# Nanobody substitutions against a Roadblock/LAMTOR2 domain

The target, a Roadblock/LAMTOR2 domain-containing protein from Actinomycetota: MLCSVMDAQQALADLTEISSQIQAAVIFDAKGKVTGSTLADPARAAGLVETASELLSAAEGLKSGNSELTQLEVATGEGSVFVVRDGATSILATTGSNPTVGLVFYDLKSALRSIKAKPTPARKPAARKKTAAASKKKTAARKPTTRKKPDAP

The starting nanobody: QVQLVESGGGLVQAGGSLRLACIASGRTSSIAVMAWFRQAPGKEREFVAAITWRGGYTYYGESVKGRFTISRDNAKNTVYLQMNRLKPEDTAVYFCAALPFRDALDFGSSENYFWGQGTQVTVSS

The predicted pose of the binder on its target:
């Protein structure tokens, strides 16, 4: 078992730093046990996960195909709940009204990807470094040492 | 819409045990989480334990972990708190709380628990 609670909590910390729209986030396993949370109140974190599990179960019951449900958004007048499932690990997040839905899903999927706690044999070093290297390359390309006037008109 | 009635409080010597019960009535099918909180005189209400209604997962405050056990009997709409190795600092009014599914989706607002009336637990040294 190679799961680490620290990886889940670090993923949540990173998520809350990069997302201005996410208000609360909770990571949970396939059985609905909370494994990470941004909430101080454990009962509230558990309540959100219990509700997310109900929503996922109901949505699975309505599908007519064999493909697994991997994400869900429930929008209300007061805000939205997002759930993303990636194998045995899921993340739930809440937002206010009218979130940028695609960006929220992207951020949640990125958070799940960053968790090395997935129990697959893909315990490989350095996969994150590839993504960071791509970002760093982009940033380095902006470095001012590139020639004097950037507008090569 | 949910009424909660606690029982099982009382006076006990340090090192002893008590078992609290909380019976829920009303719209109990809407309950997502049941919890126990406690409040000593002059102090803020403190989280003690919680259990998810369907999954049965339990969560404990650090000061009671290893000594207290929360459990449920869904057929009786009842949650229990088994309190072992009691200490004088466990003296407090213990409140049962229910968090319904509707209030579990509260997007950043304050808590919306239904509360019982509380039961006094006094641990003498």
């Amino acid at each position: 078992m190679l799961c680490s609670v620290m990886d889940a909590q670090q993923a949540l910390a990173d998520l809350t730093e990069i997302s201005s729209q996410i208000q609360a986030a909770v990571i949970f396993d396939a059985k609905g046990k909370v494994t990470g949370s941004t909430l101080a109140d454990p009962a509230r974190a558990a309540g959100l996960v219990e509700t997310a599990s109900e929503l996922l179960s109901a949505a699975e019951g309505l599908k007519s195909g064999n493909s697994e449900l991997t994400q869900l958004e429930v929008a209300t007048g007061e805000g939205s709940v997002f759930v993303v499932r990636d194998g045995a690990t899921s993340i739930l997040a809440t937002t206010g009204s009218n979130p940028t839905v695609g960006l929220v899903f992207y951020d949640l999927k990125s958070a799940l990807r960053s968790i090395k706690a997935k129990p697959t044999p893909a315990r490989k070093p350095a996969a994150r470094k590839k993504t960071a290297a791509a970002s760093k390359k982009k940033t380095a390309a902006r470095k001012p040492t590139t020639r004097k006037k950037p507008d090569a008109p | 819409q949910v009424q909660l009635v606690e029982s099982g409080g009382g006076l006990v010597q340090a090192g002893g045990s008590l078992r609290l019960a909380c019976i829920a009535s009303g719209r109990t099918s809407s309950i997502a989480v049941m919890a126990w909180f406690r409040q000593a005189p002059g102090k803020e209400r403190e989280f003690v334990a919680a259990i998810t209604w369907r999954g049965g997962y339990t969560y404990y405050g650090e000061s009671v972990k290893g000594r207290f056990t929360i459990s449920r009997d869904n057929a009786k709409n009842t949650v229990y708190l088994q309190m072992n190795r009691l200490k004088p600092e466990d003296t407090a009014v213990y409140f049962c709380a229910a968090l319904p599914f509707r209030d579990a989706l509260d997007f950043g607002s304050s808590e919306n628990y239904f509360w019982g009336q509380g039961t006094q637990v006094t641990v003498s040294s």

The site centers on a target helix running from Pro42 to Glu54, flanked by a loop around Lys31 and by strands around Glu78. Numbering is sequential along each chain, without an antibody scheme. All structures and outcomes here are model predictions, untested by experiment.

Each variant is built on and compared with the template, the best design so far. Substitutions are always in the binder.

## CDR1 and CDR2 along the helix

What does p.Val33Phe do in CDR1?

Prediction: It scores far below the template. Val33 rests against target Ala43 and Ala46, and with phenylalanine the model finds no reliable pose. Alanines let a partner approach the helix closely, probably leaving too little room for a ring.

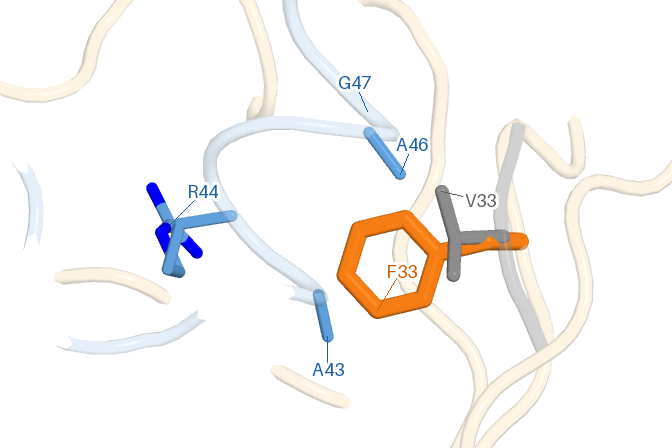
The p.Val33Phe site near target Ala43 and Ala46, with the old side chain gray, the new one orange and target residues blue. These views use one predicted model apiece and draw its polar contacts as dashes; the description keeps to bonds found in a majority of the models.

How does p.Tyr59Trp/p.Phe101Glu fare?

Prediction: It is much less likely to bind, by the model, and its placement is uncertain. Tyr59 hydrogen-bonds to the backbone of target Val34, while Phe101 lies across target Glu50, Thr51 and Glu54. Losing the hydroxyl or adding an acid between acids could each be costly.

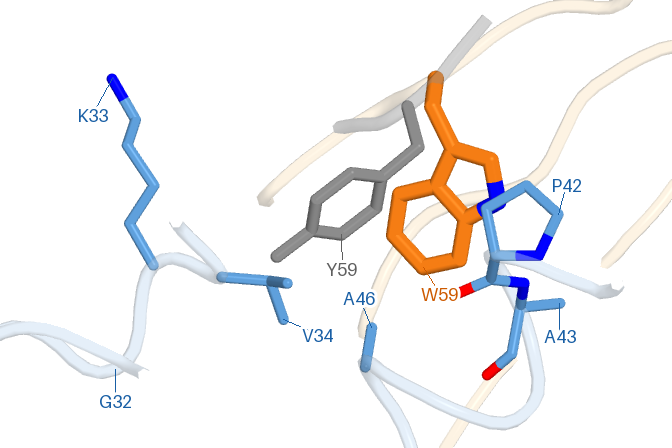
The p.Tyr59Trp site with target Lys33, Val34 and Ala46.

## The strand patch and the CDR loops

What follows from p.Thr52Ala/p.Tyr59His/p.Phe107Trp/p.Ser110Asp?

Prediction: The variant comes out behind. In a shifted pose, Trp107 still covers target Glu78 to Val81, and Ala52 meets target Glu50. However, His59 makes no lasting contact and binder Tyr57 loses its bond to the target Lys31 backbone. A looser CDR2 may outweigh a new salt bridge from binder Arg102 to target Glu78.

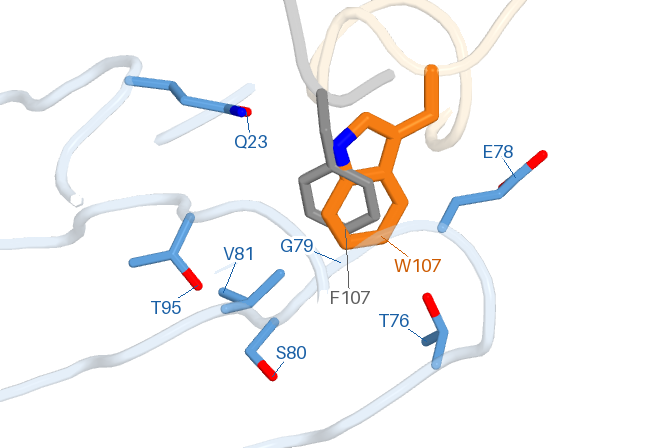
The p.Phe107Trp site with target Thr76, Glu78 and Val81.

What about p.Phe107Tyr alone, in CDR3?

Prediction: It is predicted to bind worse. Phe107 covers target Glu78 to Val81 and Thr94. Tyrosine instead lies by target Ala24 and Leu39 and hydrogen-bonds to Gln23, suggesting that the original patch accommodates a hydroxyl poorly.

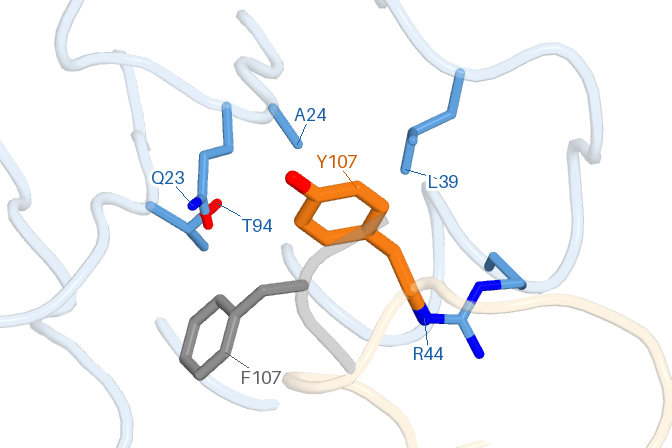
The p.Phe107Tyr site with target Gln23, Ala24 and Leu39, the old binder laid onto the new pose.

And p.Tyr57Asp/p.Tyr59Phe/p.Phe107Tyr/p.Asn112Tyr?

Prediction: This scores far below the template, with no dependable pose. It repeats the unfavorable Tyr107 and removes both CDR2 hydroxyls facing the backbone at target Lys31 and Val34. The individual costs cannot be separated.

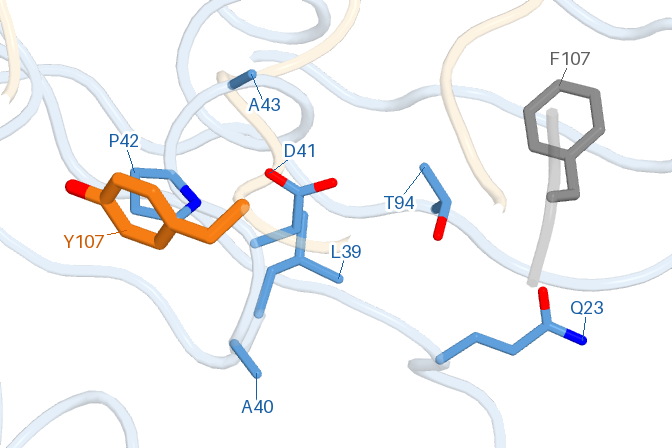
The p.Phe107Tyr site near target Gln23, Leu39 and Thr94, the variant laid onto the earlier pose.

## CDR3 and its neighbors across the helix

Where does p.Tyr57Gln/p.Leu99Asn/p.Ser110Asp/p.Glu111Tyr land?

Prediction: It falls far behind, and the model cannot place it confidently. Leu99 leans on target Arg44, which Ser110 and Glu111 only graze. Losing that nonpolar contact, or Tyr57's contact with the target loop, may contribute.

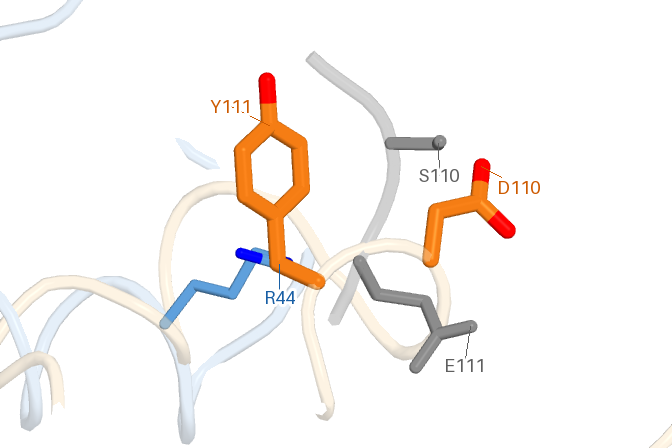
The p.Glu111Tyr/p.Ser110Asp sites near target Arg44, the variant laid onto the earlier pose.

What is the effect of p.Phe101Leu/p.Leu105Ile?

Prediction: The pair is predicted to be beneficial and becomes the template. Leu101 keeps phenylalanine's contacts and adds a backbone hydrogen bond to target Thr51. Ile105 extends from target Thr51 to Leu48 and Val81, and binder Asp106 gains a salt bridge with target Arg44. The new shapes seem to seat CDR3 more snugly, though neither is tested alone.

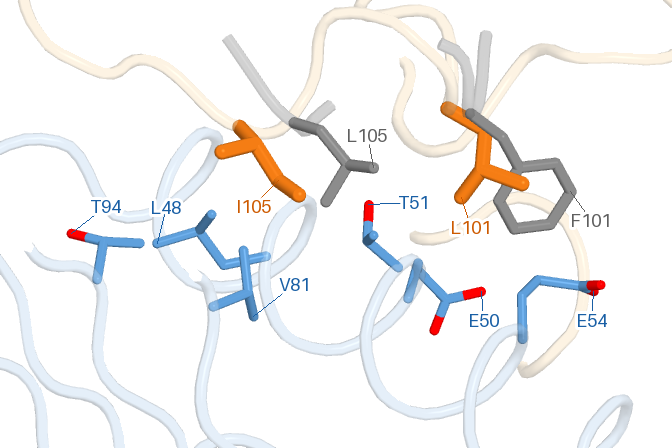
The p.Phe101Leu/p.Leu105Ile sites with target Leu48, Thr51, Glu54 and Val81.

How does p.Gly108Arg compare?

Prediction: It is predicted to be neutral and is not kept. Unlike glycine, arginine reaches target Glu78 and bonds to its backbone. The pose shifts, costing the Asp106 salt bridge and Ile105's contact with target Leu48, so gains and losses may cancel.

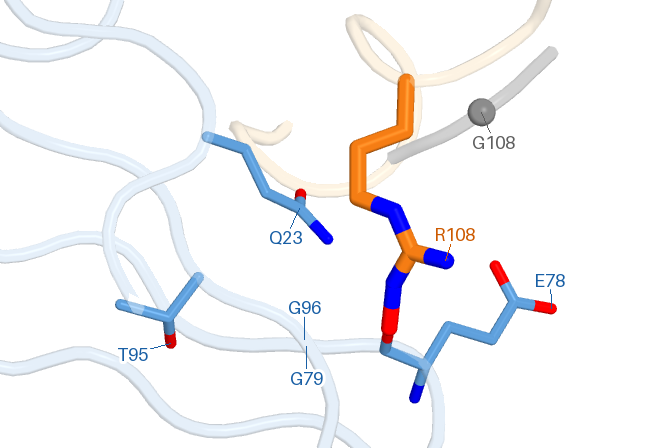
The p.Gly108Arg site with target Glu78 and Gly79.

What happens with p.Val33Ala/p.Tyr59Arg/p.Asp106Pro/p.Glu111Arg?

Prediction: The model rates it much less likely to bind and settles on no pose. The variant shrinks the side chain facing target Ala43 and Ala46, removes the Tyr59 ring and gives up the salt bridge to target Arg44. Any of these could matter.

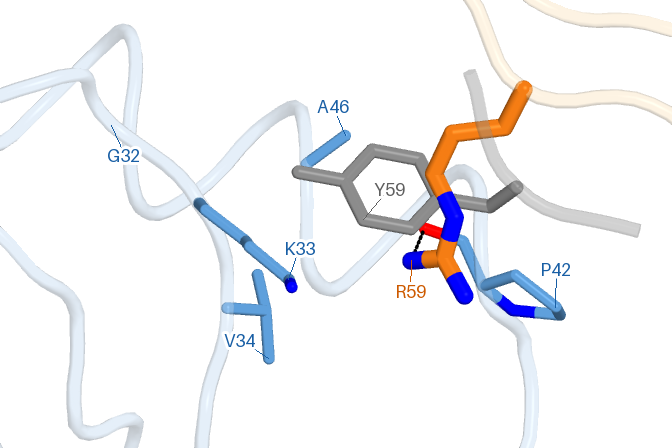
The p.Tyr59Arg site with target Lys33, Val34 and Ala46.

## CDR2 between the loop and the helix

What does p.Gly55Arg do?

Prediction: It scores above the template and replaces it. Glycine makes no stable contact, whereas arginine forms a salt bridge with target Glu50 and hydrogen bonds to target Ser53 and the Lys31 backbone. The pose shifts, and binder Thr58 gains a backbone bond to target Lys33. A long cationic side chain appears well suited to spanning loop and helix.

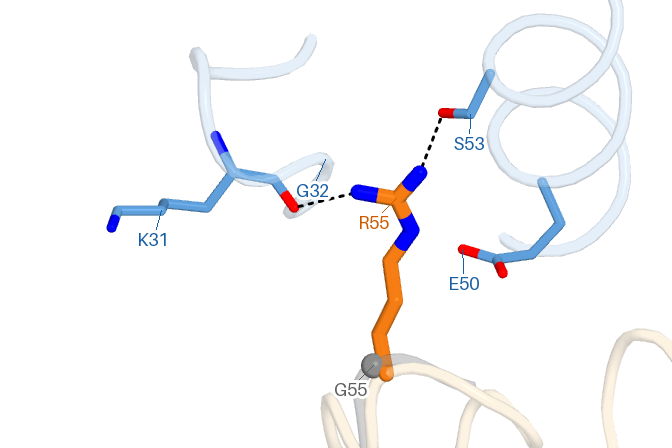
The p.Gly55Arg site with target Lys31, Glu50 and Ser53, the old binder laid onto the new pose.

How does p.Thr52Lys/p.Arg55His/p.Gly108Asn/p.Ser110Tyr perform?

Prediction: It is predicted to bind far worse, with no trustworthy pose. Histidine lacks arginine's reach and dependable charge, and lysine may crowd the spot where Thr52 touches target Glu50. The other two positions have little contact to lose.

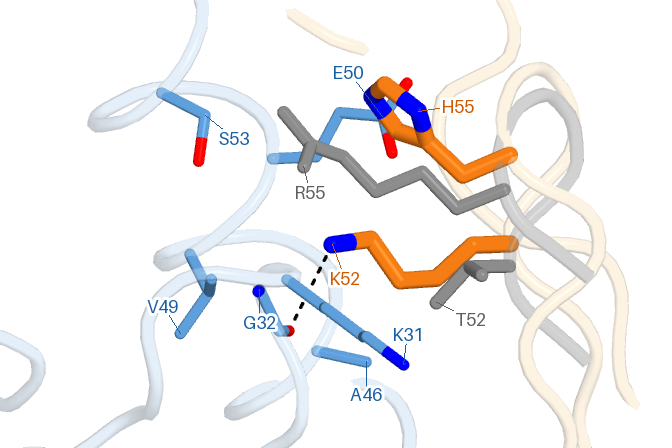
The p.Arg55His/p.Thr52Lys sites with target Lys31, Glu50 and Ser53.

## CDR3 from the helix to the strands

What comes of p.Leu101Arg/p.Asp103Gln/p.Glu111Gln/p.Asn112Asp?

Prediction: It comes out behind. In a shifted pose, Arg101 forms a salt bridge with target Glu54 but gives up leucine's packing and backbone bond, apparently a poor trade. The other new residues only brush target Arg44.

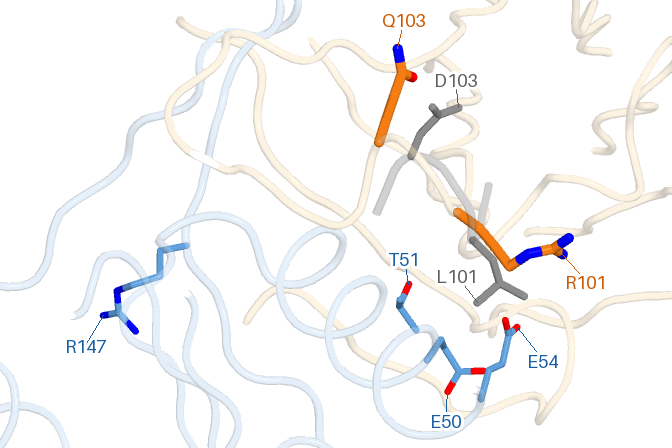
The p.Leu101Arg/p.Asp103Gln sites with target Glu50, Thr51 and Glu54.

What about p.Tyr57Asn/p.Asp103Phe/p.Asp106Gly/p.Gly108Arg?

Prediction: This is more likely to bind, by the model, and becomes the template. Asn57 bonds to the backbone of target Gly32 as well as Lys31. The pose shifts and the Asp106 salt bridge goes, as does Leu101's backbone bond, but the backbones of Phe103 and Glu111 now engage target Arg44. Arg108, neutral alone earlier, forms a salt bridge with target Glu78. The gain belongs to the set as a whole.

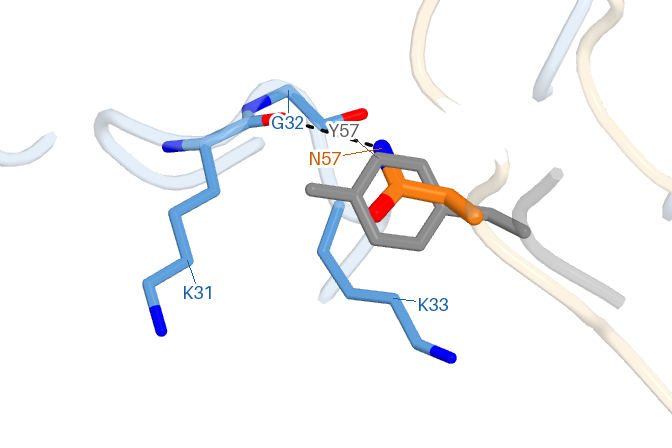
The p.Tyr57Asn site with target Lys31, Gly32 and Lys33.

How does p.Phe103Gly/p.Ala104Ile/p.Gly106Ser/p.Phe107Met fare?

Prediction: The combination is predicted to be deleterious. Gly103 loses the bond to target Arg44, and Met107 leaves the strand patch for target Leu48. Ile104 moves to target Thr51 and Val81, while Ile105 loses target Leu48 and Thr51. Alanine lies over target Gly47, so added bulk there may displace the loop.

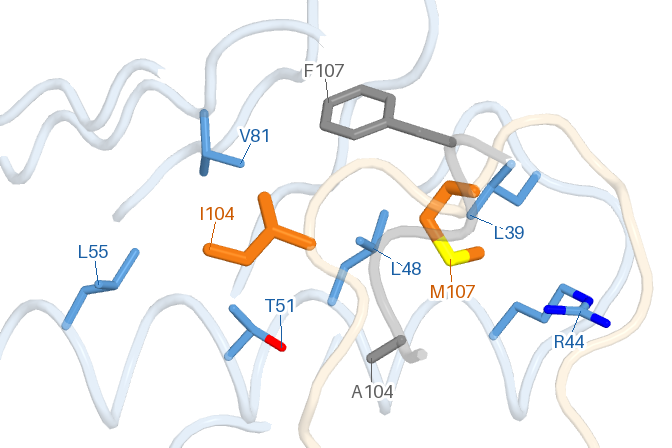
The p.Phe107Met/p.Ala104Ile sites with target Leu48, Thr51 and Val81, the old binder laid onto the new pose.

What does p.Leu99Pro/p.Gly106Ser do?

Prediction: It scores below the template. Pro99 touches target Ala43 instead of Arg44, while Ser106, like glycine, only skims Arg44. Binder Leu101, Phe103 and Ala104 each lose a helix contact, suggesting a change in loop shape.

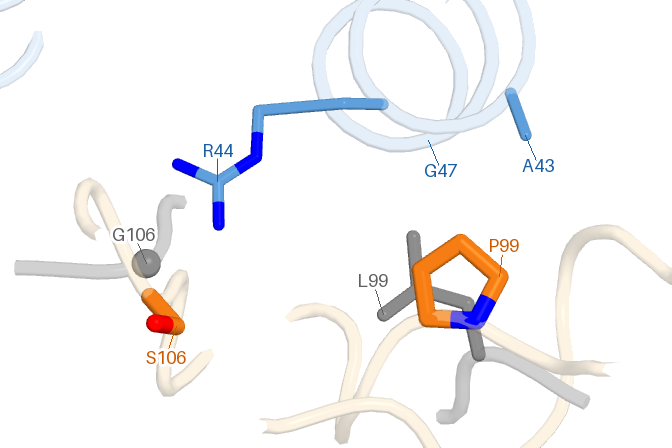
The p.Leu99Pro/p.Gly106Ser sites with target Ala43, Arg44 and Gly47.

## The whole interface

The best design carries p.Gly55Arg/p.Tyr57Asn/p.Phe101Leu/p.Asp103Phe/p.Leu105Ile/p.Asp106Gly/p.Gly108Arg. It scores far above the start, with a confidently predicted interface.

Its sequence: QVQLVESGGGLVQAGGSLRLACIASGRTSSIAVMAWFRQAPGKEREFVAAITWRRGNTYYGESVKGRFTISRDNAKNTVYLQMNRLKPEDTAVYFCAALPLRFAIGFRSSENYFWGQGTQVTVSS

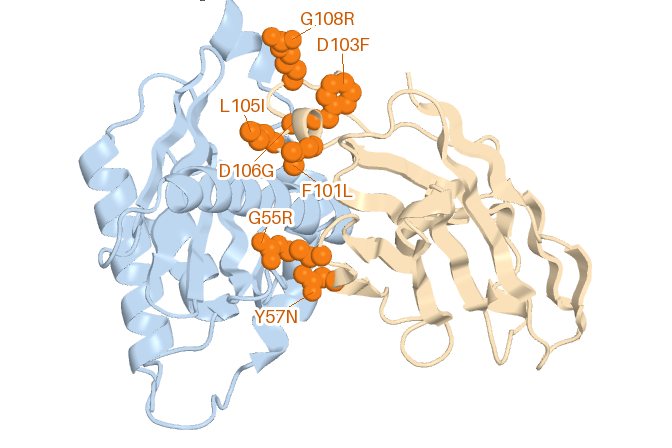
The final complex, with the target pale blue, the binder pale orange and side chains that differ from the start as orange spheres.

What does this target want from a binder?

On the helix, the predictions favor compact nonpolar side chains: binder Val33 against target Ala43 and Ala46, Ala104 over Gly47, and Leu99, Leu101 and Ile105 against Arg44, Thr51 and Leu48. On the strands, they favor binder Phe107.

The target loop suits hydrogen-bonding partners for its backbone, here binder Asn57 and Tyr59. Every variant replacing Tyr59 falls behind, although each also carries other substitutions.

Around the edges, the predictions favor binder Arg54 and Arg108 opposite target Glu54 and Glu78. Arg55 helps when introduced, though its contacts are not evident in the final pose.

They disfavor a ring at binder position 33, tyrosine at 107 and, less certainly, a charge at 101, bulk at 104 or proline at 99.